The target was a DinB-like domain-containing protein from the Bacteroidota/Chlorobiota group.

Target sequence: MHNYETLIVLQSSHMVLNRNLKDISHPESLVTPAQGGNSINWILGHIIVSRDDIRELIGLDKLYGEDMKMYQRGAEAVSTDKLMDFSKLLEMFNTGQNLLVDKLKETDLRGDNEKYRMVTFLAFHEAYHAGQTGILRRIIGKEGAIR

Starting minibinder sequence: SDEAFEKYMDILKKLMKIIFKAHALEEMDDEEKKEEIEALIAEAEEALAMVEAIEEMVDEDDEEDKEMKKLLEEIKEMLEEEIKELKEMLEENS

The two are predicted to dock like this:
């Protein structure tokens, strides 16, 4: 299995995110930590954009592109009324999972070290953000899958 | 179950550390590489034991735990293959 670790990490973070984001309402998704940092809404939107980058690297078309500009790295902050509805973000995230995983299973990155490093970085980036959602869930007062 | 899920997230963190260290091996001197390979084998074996412990905690009737069980089996296979490859590298450098 040429992309085994990347596949496991992406599938793991997909499972983790679905559990940590269960029953999060749109207003709850906009809460930011008192010390600063990103909301759950931004984190999920940013993960969706980063998965589009993985798609492009492995030969798929991006799914969302320009529609997700506010979630791109380095994007200017926008008012919360311009952010996407959280239930829509969840739908988008889950819709893209199977095709991405299936394409990665077919993709041999061993001959392309630059692509391999970028896809691995994006998988680590996503897993890092998935862990943050567990913390943010506790901050907004939800009982989570983790106590 | 919530306990299994919390331990699963600990495995995911440990897996990312193992993957990062494995990639870093390419930049190490051959002598320092042997110590790092031995340490990485130990870390991978510990992670494998954690996977096996969590498999005992998974509720097969819980829909959320079904996905976790599938992924745990894939993690187990990955760790077994990584350990095999690391041990082969260690023998080649002896």

All structures and all changes in binding described here were computed, not measured.

In the first step, variant S1→W + E64→D was annotated as lowering predicted affinity. On helix 3 of the starting binder, E64 had formed a salt bridge with the target's K22 and a backbone hydrogen bond to its R19, which the binder's S1 only grazed. The variant could not be placed reliably on the target. A shorter aspartate may have fallen short of the lysine, although the bulky tryptophan could also have been responsible. The starting design remained the parent.

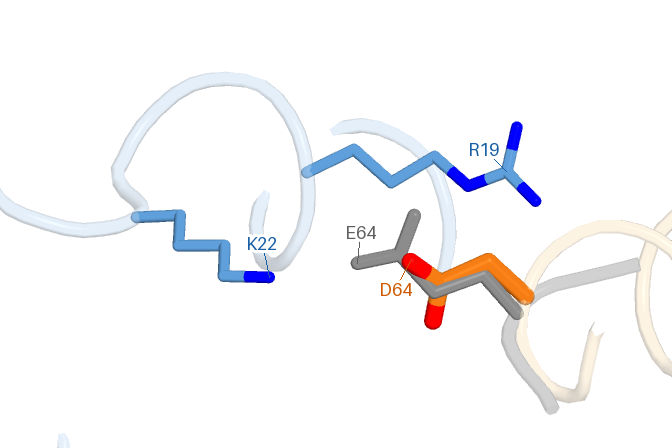
E64→D is shown near target R19 and K22, with the old side chain gray, the new one orange and target residues blue. Throughout, dashed lines are the polar contacts of just the one model drawn; the description keeps to bonds found in a majority of the models.

The predicted effect of E67→I + E77→A on binding was strongly negative. Both glutamates sat on the binder's helix 3, where E67 had rested against target M15 and E77 had hydrogen-bonded to target Y4. Neither replacement offered a polar group, and no dependable model of the complex emerged. This step alone could not apportion the loss.

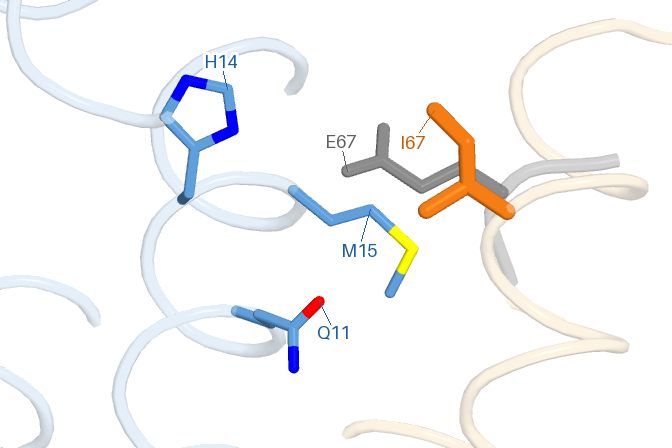
E67→I is shown beside target Q11, H14 and M15.

As modelled, M68→Y in the binder greatly weakened binding to the target. The parent's M68, on helix 3, had lain against target M15, whereas the variant had no well-defined binding mode. Methionine is slender and flexible, so a rigid ring tipped with a hydroxyl probably fitted the same space poorly.

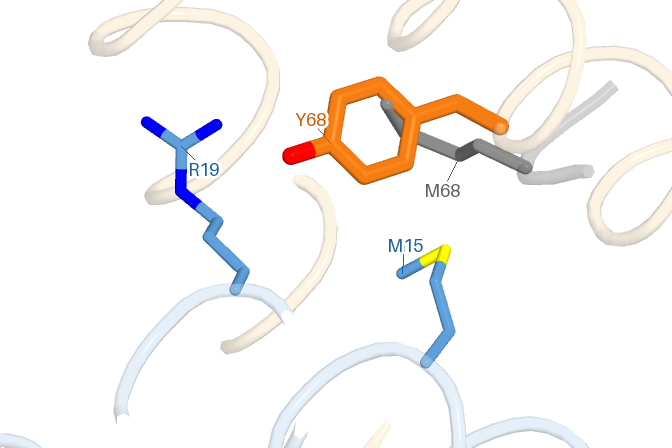
M68→Y is shown with target M15 and R19.

With F5→L + D65→E + E77→R, the binder's predicted affinity for the target fell steeply. In the parent, F5 on helix 1 had covered target V16 and R19, D65 had paired with the charge of that arginine, and E77 had bonded to target Y4. The mutations removed a ring, lengthened an acid and reversed a charge all at once. The resulting complex was too uncertain to show which mattered.

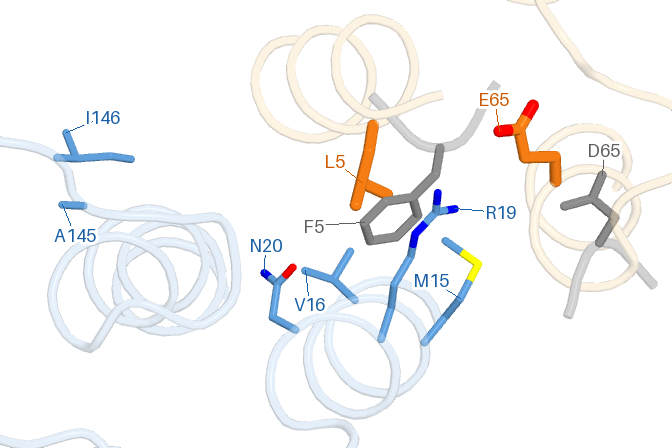
F5→L and D65→E are shown among target M15, V16, R19 and I146.

The computed affinity of the L12→I + I19→M variant, set against the parent, came out behind. On the binder's helix 1, L12 had contacted target V9 and S12, and I19 had contacted target E5 and F124. Both replacements were still hydrophobic, yet the variant lacked a convincing placement, which suggested that side-chain shape mattered at one or both sites.

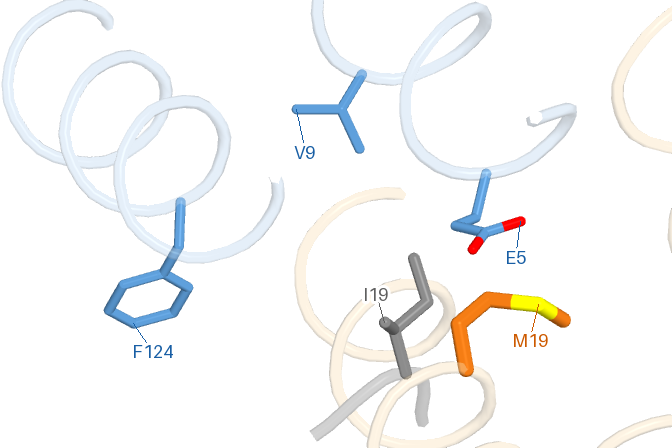
I19→M is shown near target E5, V9 and F124.

Variant L12→R + E77→K was annotated as enhancing predicted affinity, and it became the parent. The binder's R12 reached farther than leucine, meeting target V16 and A127 and hydrogen-bonding to target S12, S13 and the backbone of A127. The binder's K77 lost the glutamate's hydrogen bond and only brushed target Y4. The arginine's new contacts offered the likelier explanation, though the two mutations were not tested separately.

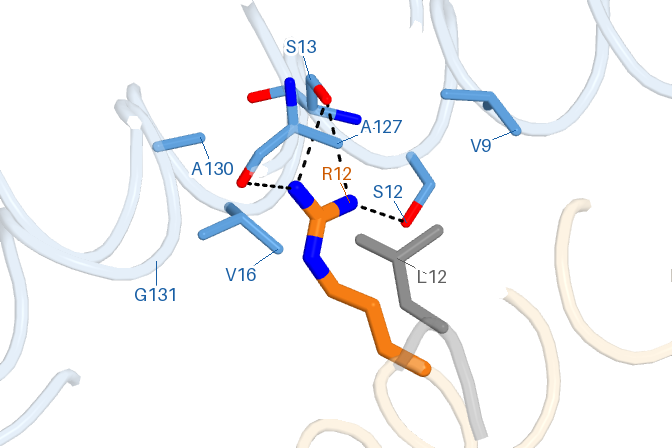
L12→R is shown among target V9, S12, S13, V16 and A127.

The computed effect of I19→V + E74→V + I75→A on binding was positive, and all three mutations were carried forward. On helix 3, the binder's E74 had touched target I8 and made a backbone hydrogen bond to target Y4. Valine instead nestled among the target's M1, Y4, L7 and I8, a largely nonpolar patch that plausibly suited it better than a charge. The binder's V19 kept target E5 but lost F124, and its A75 scarcely reached target I8. The whole binder also shifted, bringing its D2 into a salt bridge with target R19 and its F5 against target I146, while its R12 lost the hydrogen bond to target S12. No single mutation could be credited.

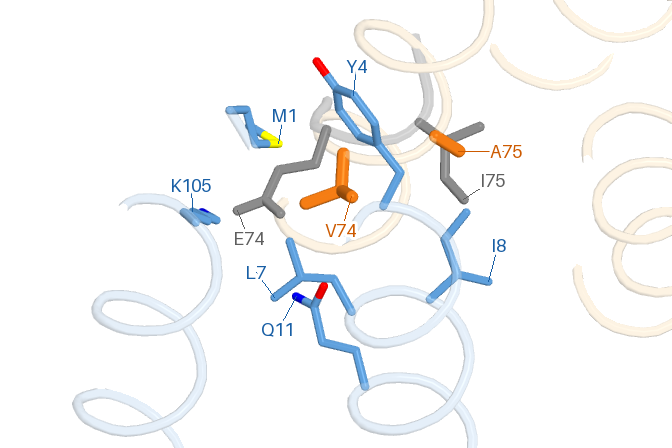
E74→V and I75→A are shown near target M1, Y4, L7 and I8, with the old binder laid onto the new pose.

In the prediction, S1→G + L71→I in the binder strengthened binding to the target, giving a new parent. Glycine, like the serine before it, hardly engaged target R19. On helix 3, leucine had contacted target Q11 and S12, whereas isoleucine contacted target Q11 and M15, and the binder's Y8 regained its contact with that methionine. Closer packing around it may have supplied the gain, though a contribution from glycine was not excluded.

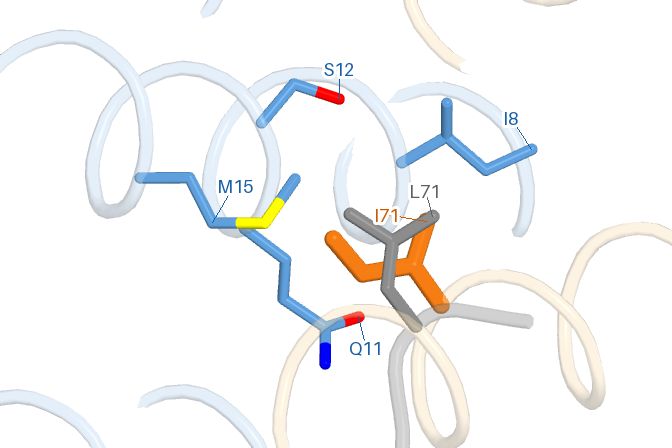
L71→I is shown with target I8, Q11, S12 and M15.

With F5→V + K70→M, the binder's modelled affinity fell sharply. The parent's F5 had spanned target M15, R19 and I146, but valine reached only the methionine. Binder position 70 stayed at the fringe of target Q11 with either side chain. Loss of the broad aromatic surface was therefore the more plausible cause.

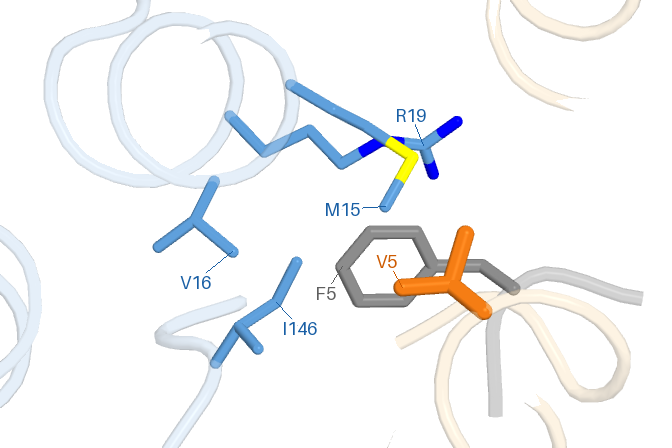
F5→V is shown beside target M15, V16, R19 and I146.

Set against the parent, the predicted affinity of the F5→Y + E67→Q + M68→F variant came out far behind. All three binder residues had touched target M15, and in this parent E67 also hydrogen-bonded to target H14. No trustworthy arrangement was found for the variant. The ring at binder position 68 recalled the earlier loss with tyrosine, but the added hydroxyl at 5 or the missing charge at 67 could equally have contributed.

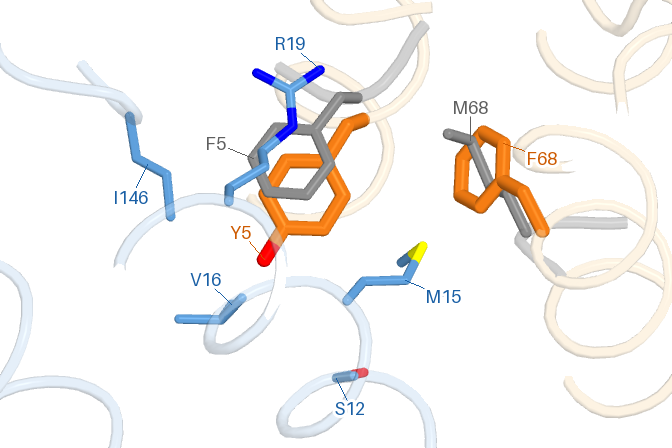
F5→Y and M68→F are shown near target M15, V16, R19 and I146, with the variant laid onto the parent's pose.

Variant F5→W + E67→Q was annotated as greatly lowering predicted affinity. Its position on the target was unresolved. Tryptophan may have been too large for the site between target M15, R19 and I146, and a neutral amide may have been a poorer partner for target H14. Since this step and the preceding one shared E67→Q, neither established that a larger ring at binder position 5 was harmful by itself.

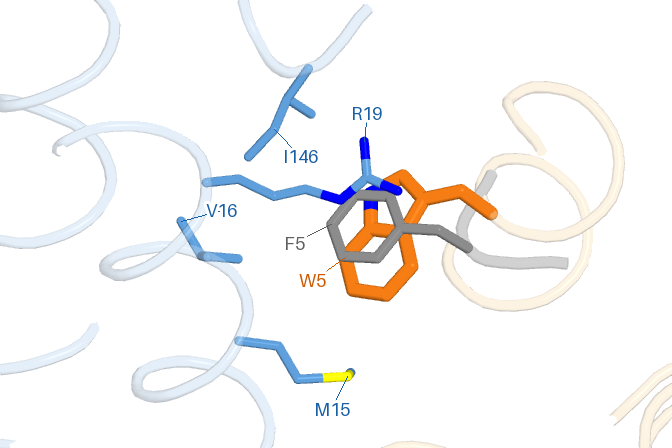
F5→W is shown near target M15, V16, R19 and I146, with the variant overlaid on the parent's pose.

The modelled effect of R12→Y on binding was positive, and the variant became the parent. By this stage the binder's R12 had lost its hydrogen bonds and merely leaned on target S12. Tyrosine kept that contact and added target I8 and V9, while the binder's M16 gained target V9 and F124. An aromatic ring apparently covered this partly hydrophobic stretch of helix more fully than arginine or the original leucine had.

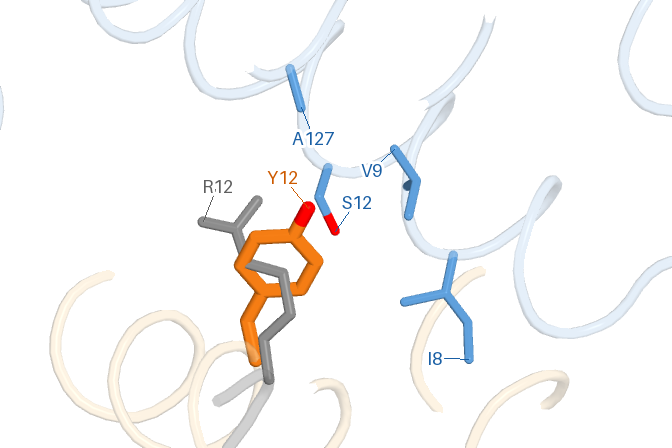
R12→Y is shown with target I8, V9, S12 and A127.

As computed, V74→M + E81→M in the binder severely weakened binding to the target. The binder's M74 retained target Y4 and I8, with a backbone hydrogen bond to the former, but gave up target M1 and L7. Farther along helix 3, E81 had touched and hydrogen-bonded to target Y4, whereas methionine there found no lasting partner. The salt bridge from binder D2 to target R19 also disappeared. New contacts along helix 1 evidently did not compensate, and either mutation could have caused the loss.

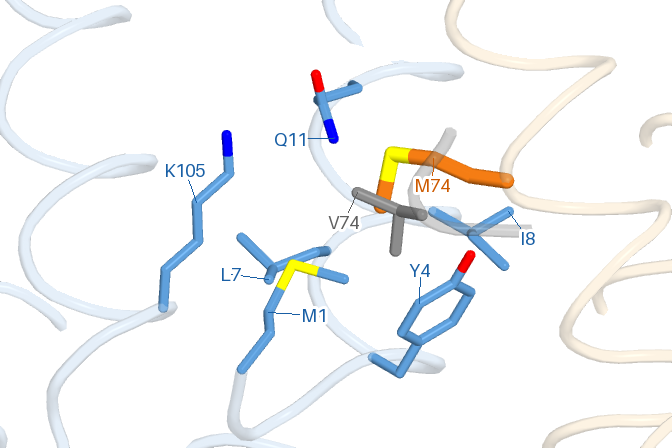
V74→M is shown among target M1, Y4, L7 and I8.

With F5→R + E67→D, the expected affinity of the binder dropped a long way. The binder adopted a different pose, in which its R5 lay near the like charge of target R138, without the phenylalanine's contacts to target M15, V16, R19 and I146. Its D67 formed a salt bridge with target R19 but no longer bonded to target H14. A new ion pair thus seemed poor compensation for the original arrangement.

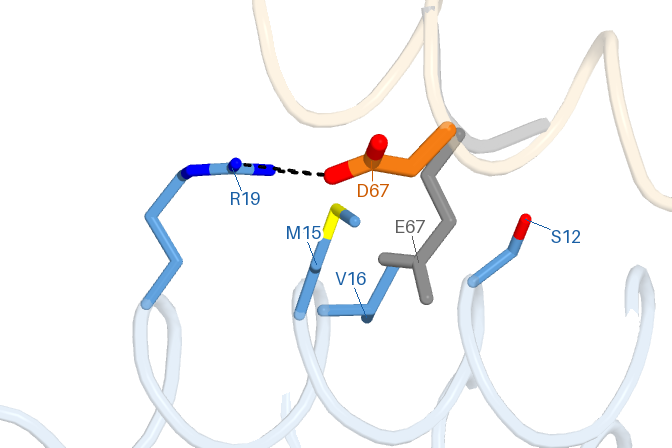
E67→D is shown near target S12, M15, V16 and R19, with the old binder laid onto the new pose.

The predicted affinity of the E67→S variant came out far behind that of the parent. Here the binder's E67 was changed alone, and that sufficed to leave the binding mode uncertain. Serine can form hydrogen bonds, but it was probably too short to reach target H14 while also lying along target M15, as glutamate had.

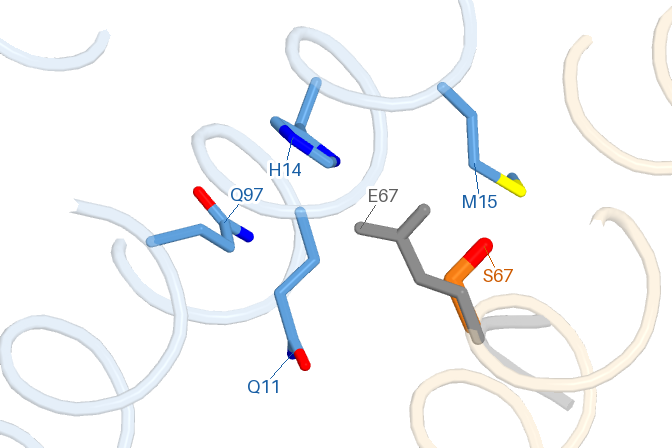
E67→S is shown near target Q11, H14, M15 and Q97, with the variant placed on the parent's pose.

Variant E6→W + H23→F + I71→Y was annotated as strongly lowering computed affinity. On helix 1, the binder's E6 had skimmed target R147, and tryptophan made no stable contact. Its F23 lost the histidine's hydrogen bond to target E5 and only grazed target Y116. Its Y71 gave up target I8 and hydrogen-bonded to target H14 and Q97, while its E67 lost hold of that histidine. The tyrosine may have displaced a valuable interaction, although the other mutations could have shared the cost.

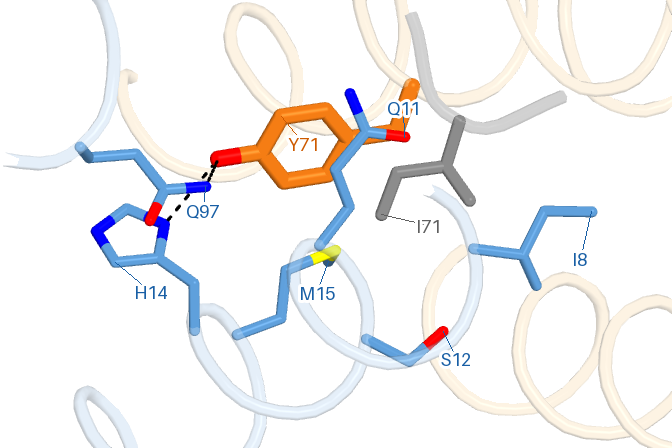
I71→Y is shown among target I8, Q11, H14, M15 and Q97.

The predicted effect of E64→I + V74→I on binding was roughly neutral, and the parent was retained. The binder's I64 lost the glutamate's salt bridge to target R19, but still lay against target M15 and R19 and added N18. Its I74 met the same target residues as valine. Both sites appeared to tolerate isoleucine, unless a gain at one concealed a loss at the other.

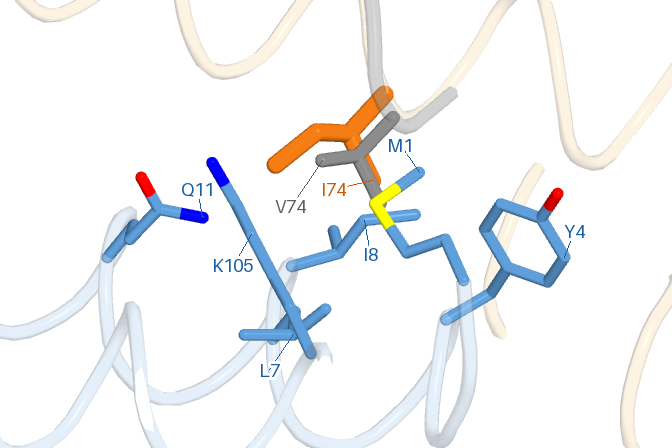
V74→I is shown with target M1, Y4, L7 and I8.

In the model, E67→L in the binder greatly weakened binding to the target, and no reliable complex was obtained. Leucine could in principle have packed against target M15, but its side chain could not hydrogen-bond to target H14. Together with the serine result, this suggested that the site needed both reach and a polar, probably acidic, tip.

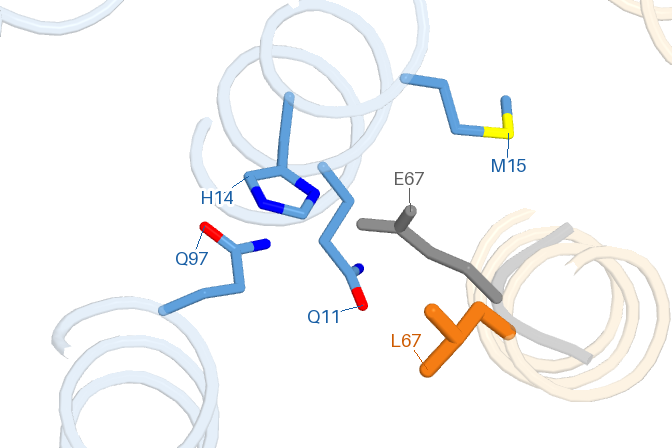
E67→L is shown near target Q11, H14, M15 and Q97, with the variant superimposed on the parent's pose.

The best design overall was the parent established by R12→Y. Relative to the start it carried S1→G + L12→Y + I19→V + L71→I + E74→V + I75→A + E77→K. Its predicted binding was far better, and its interface was modelled with confidence.

Final sequence: GDEAFEKYMDIYKKLMKIVFKAHALEEMDDEEKKEEIEALIAEAEEALAMVEAIEEMVDEDDEEDKEMKKILEVAKKMLEEEIKELKEMLEENS

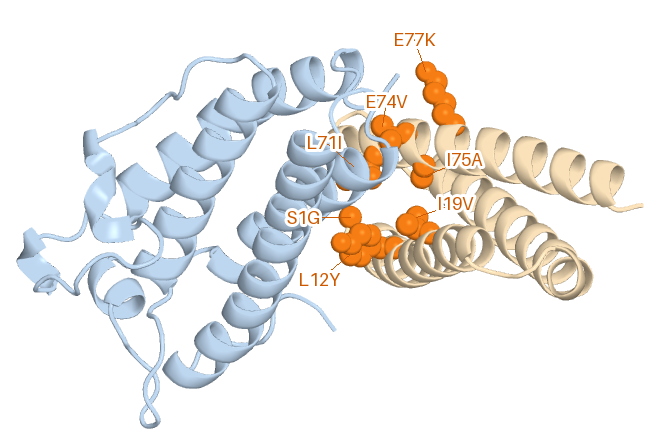
The whole final complex is shown with the target pale blue, the binder pale orange and side chains that differ from the start as orange spheres.

The predictions favored a binder whose helices 1 and 3 covered the target from M1 to R19 with closely fitted, mostly nonpolar side chains. On helix 1, this meant phenylalanine at 5 against target M15, V16, R19 and I146, and tyrosine at 12 over target I8, V9 and S12. On helix 3, it meant flexible methionine at 68 and isoleucine at 71 around target M15, with valine or isoleucine at 74 among target M1, Y4, L7 and I8. The clearest polar preference was binder E67, bonded to target H14, since every variant that replaced it fared far worse. Binder D2, H23 and E81 supplied further polar links, to target R19, E5 and Y4 respectively, though none was tested alone.

The predictions argued most directly against a short or nonpolar residue at binder position 67 and against tyrosine at 68. Less certainly, because the evidence came from combined mutations, they also disfavored replacing the binder's F5, placing a large ring at 71, and introducing methionines at 74 and 81.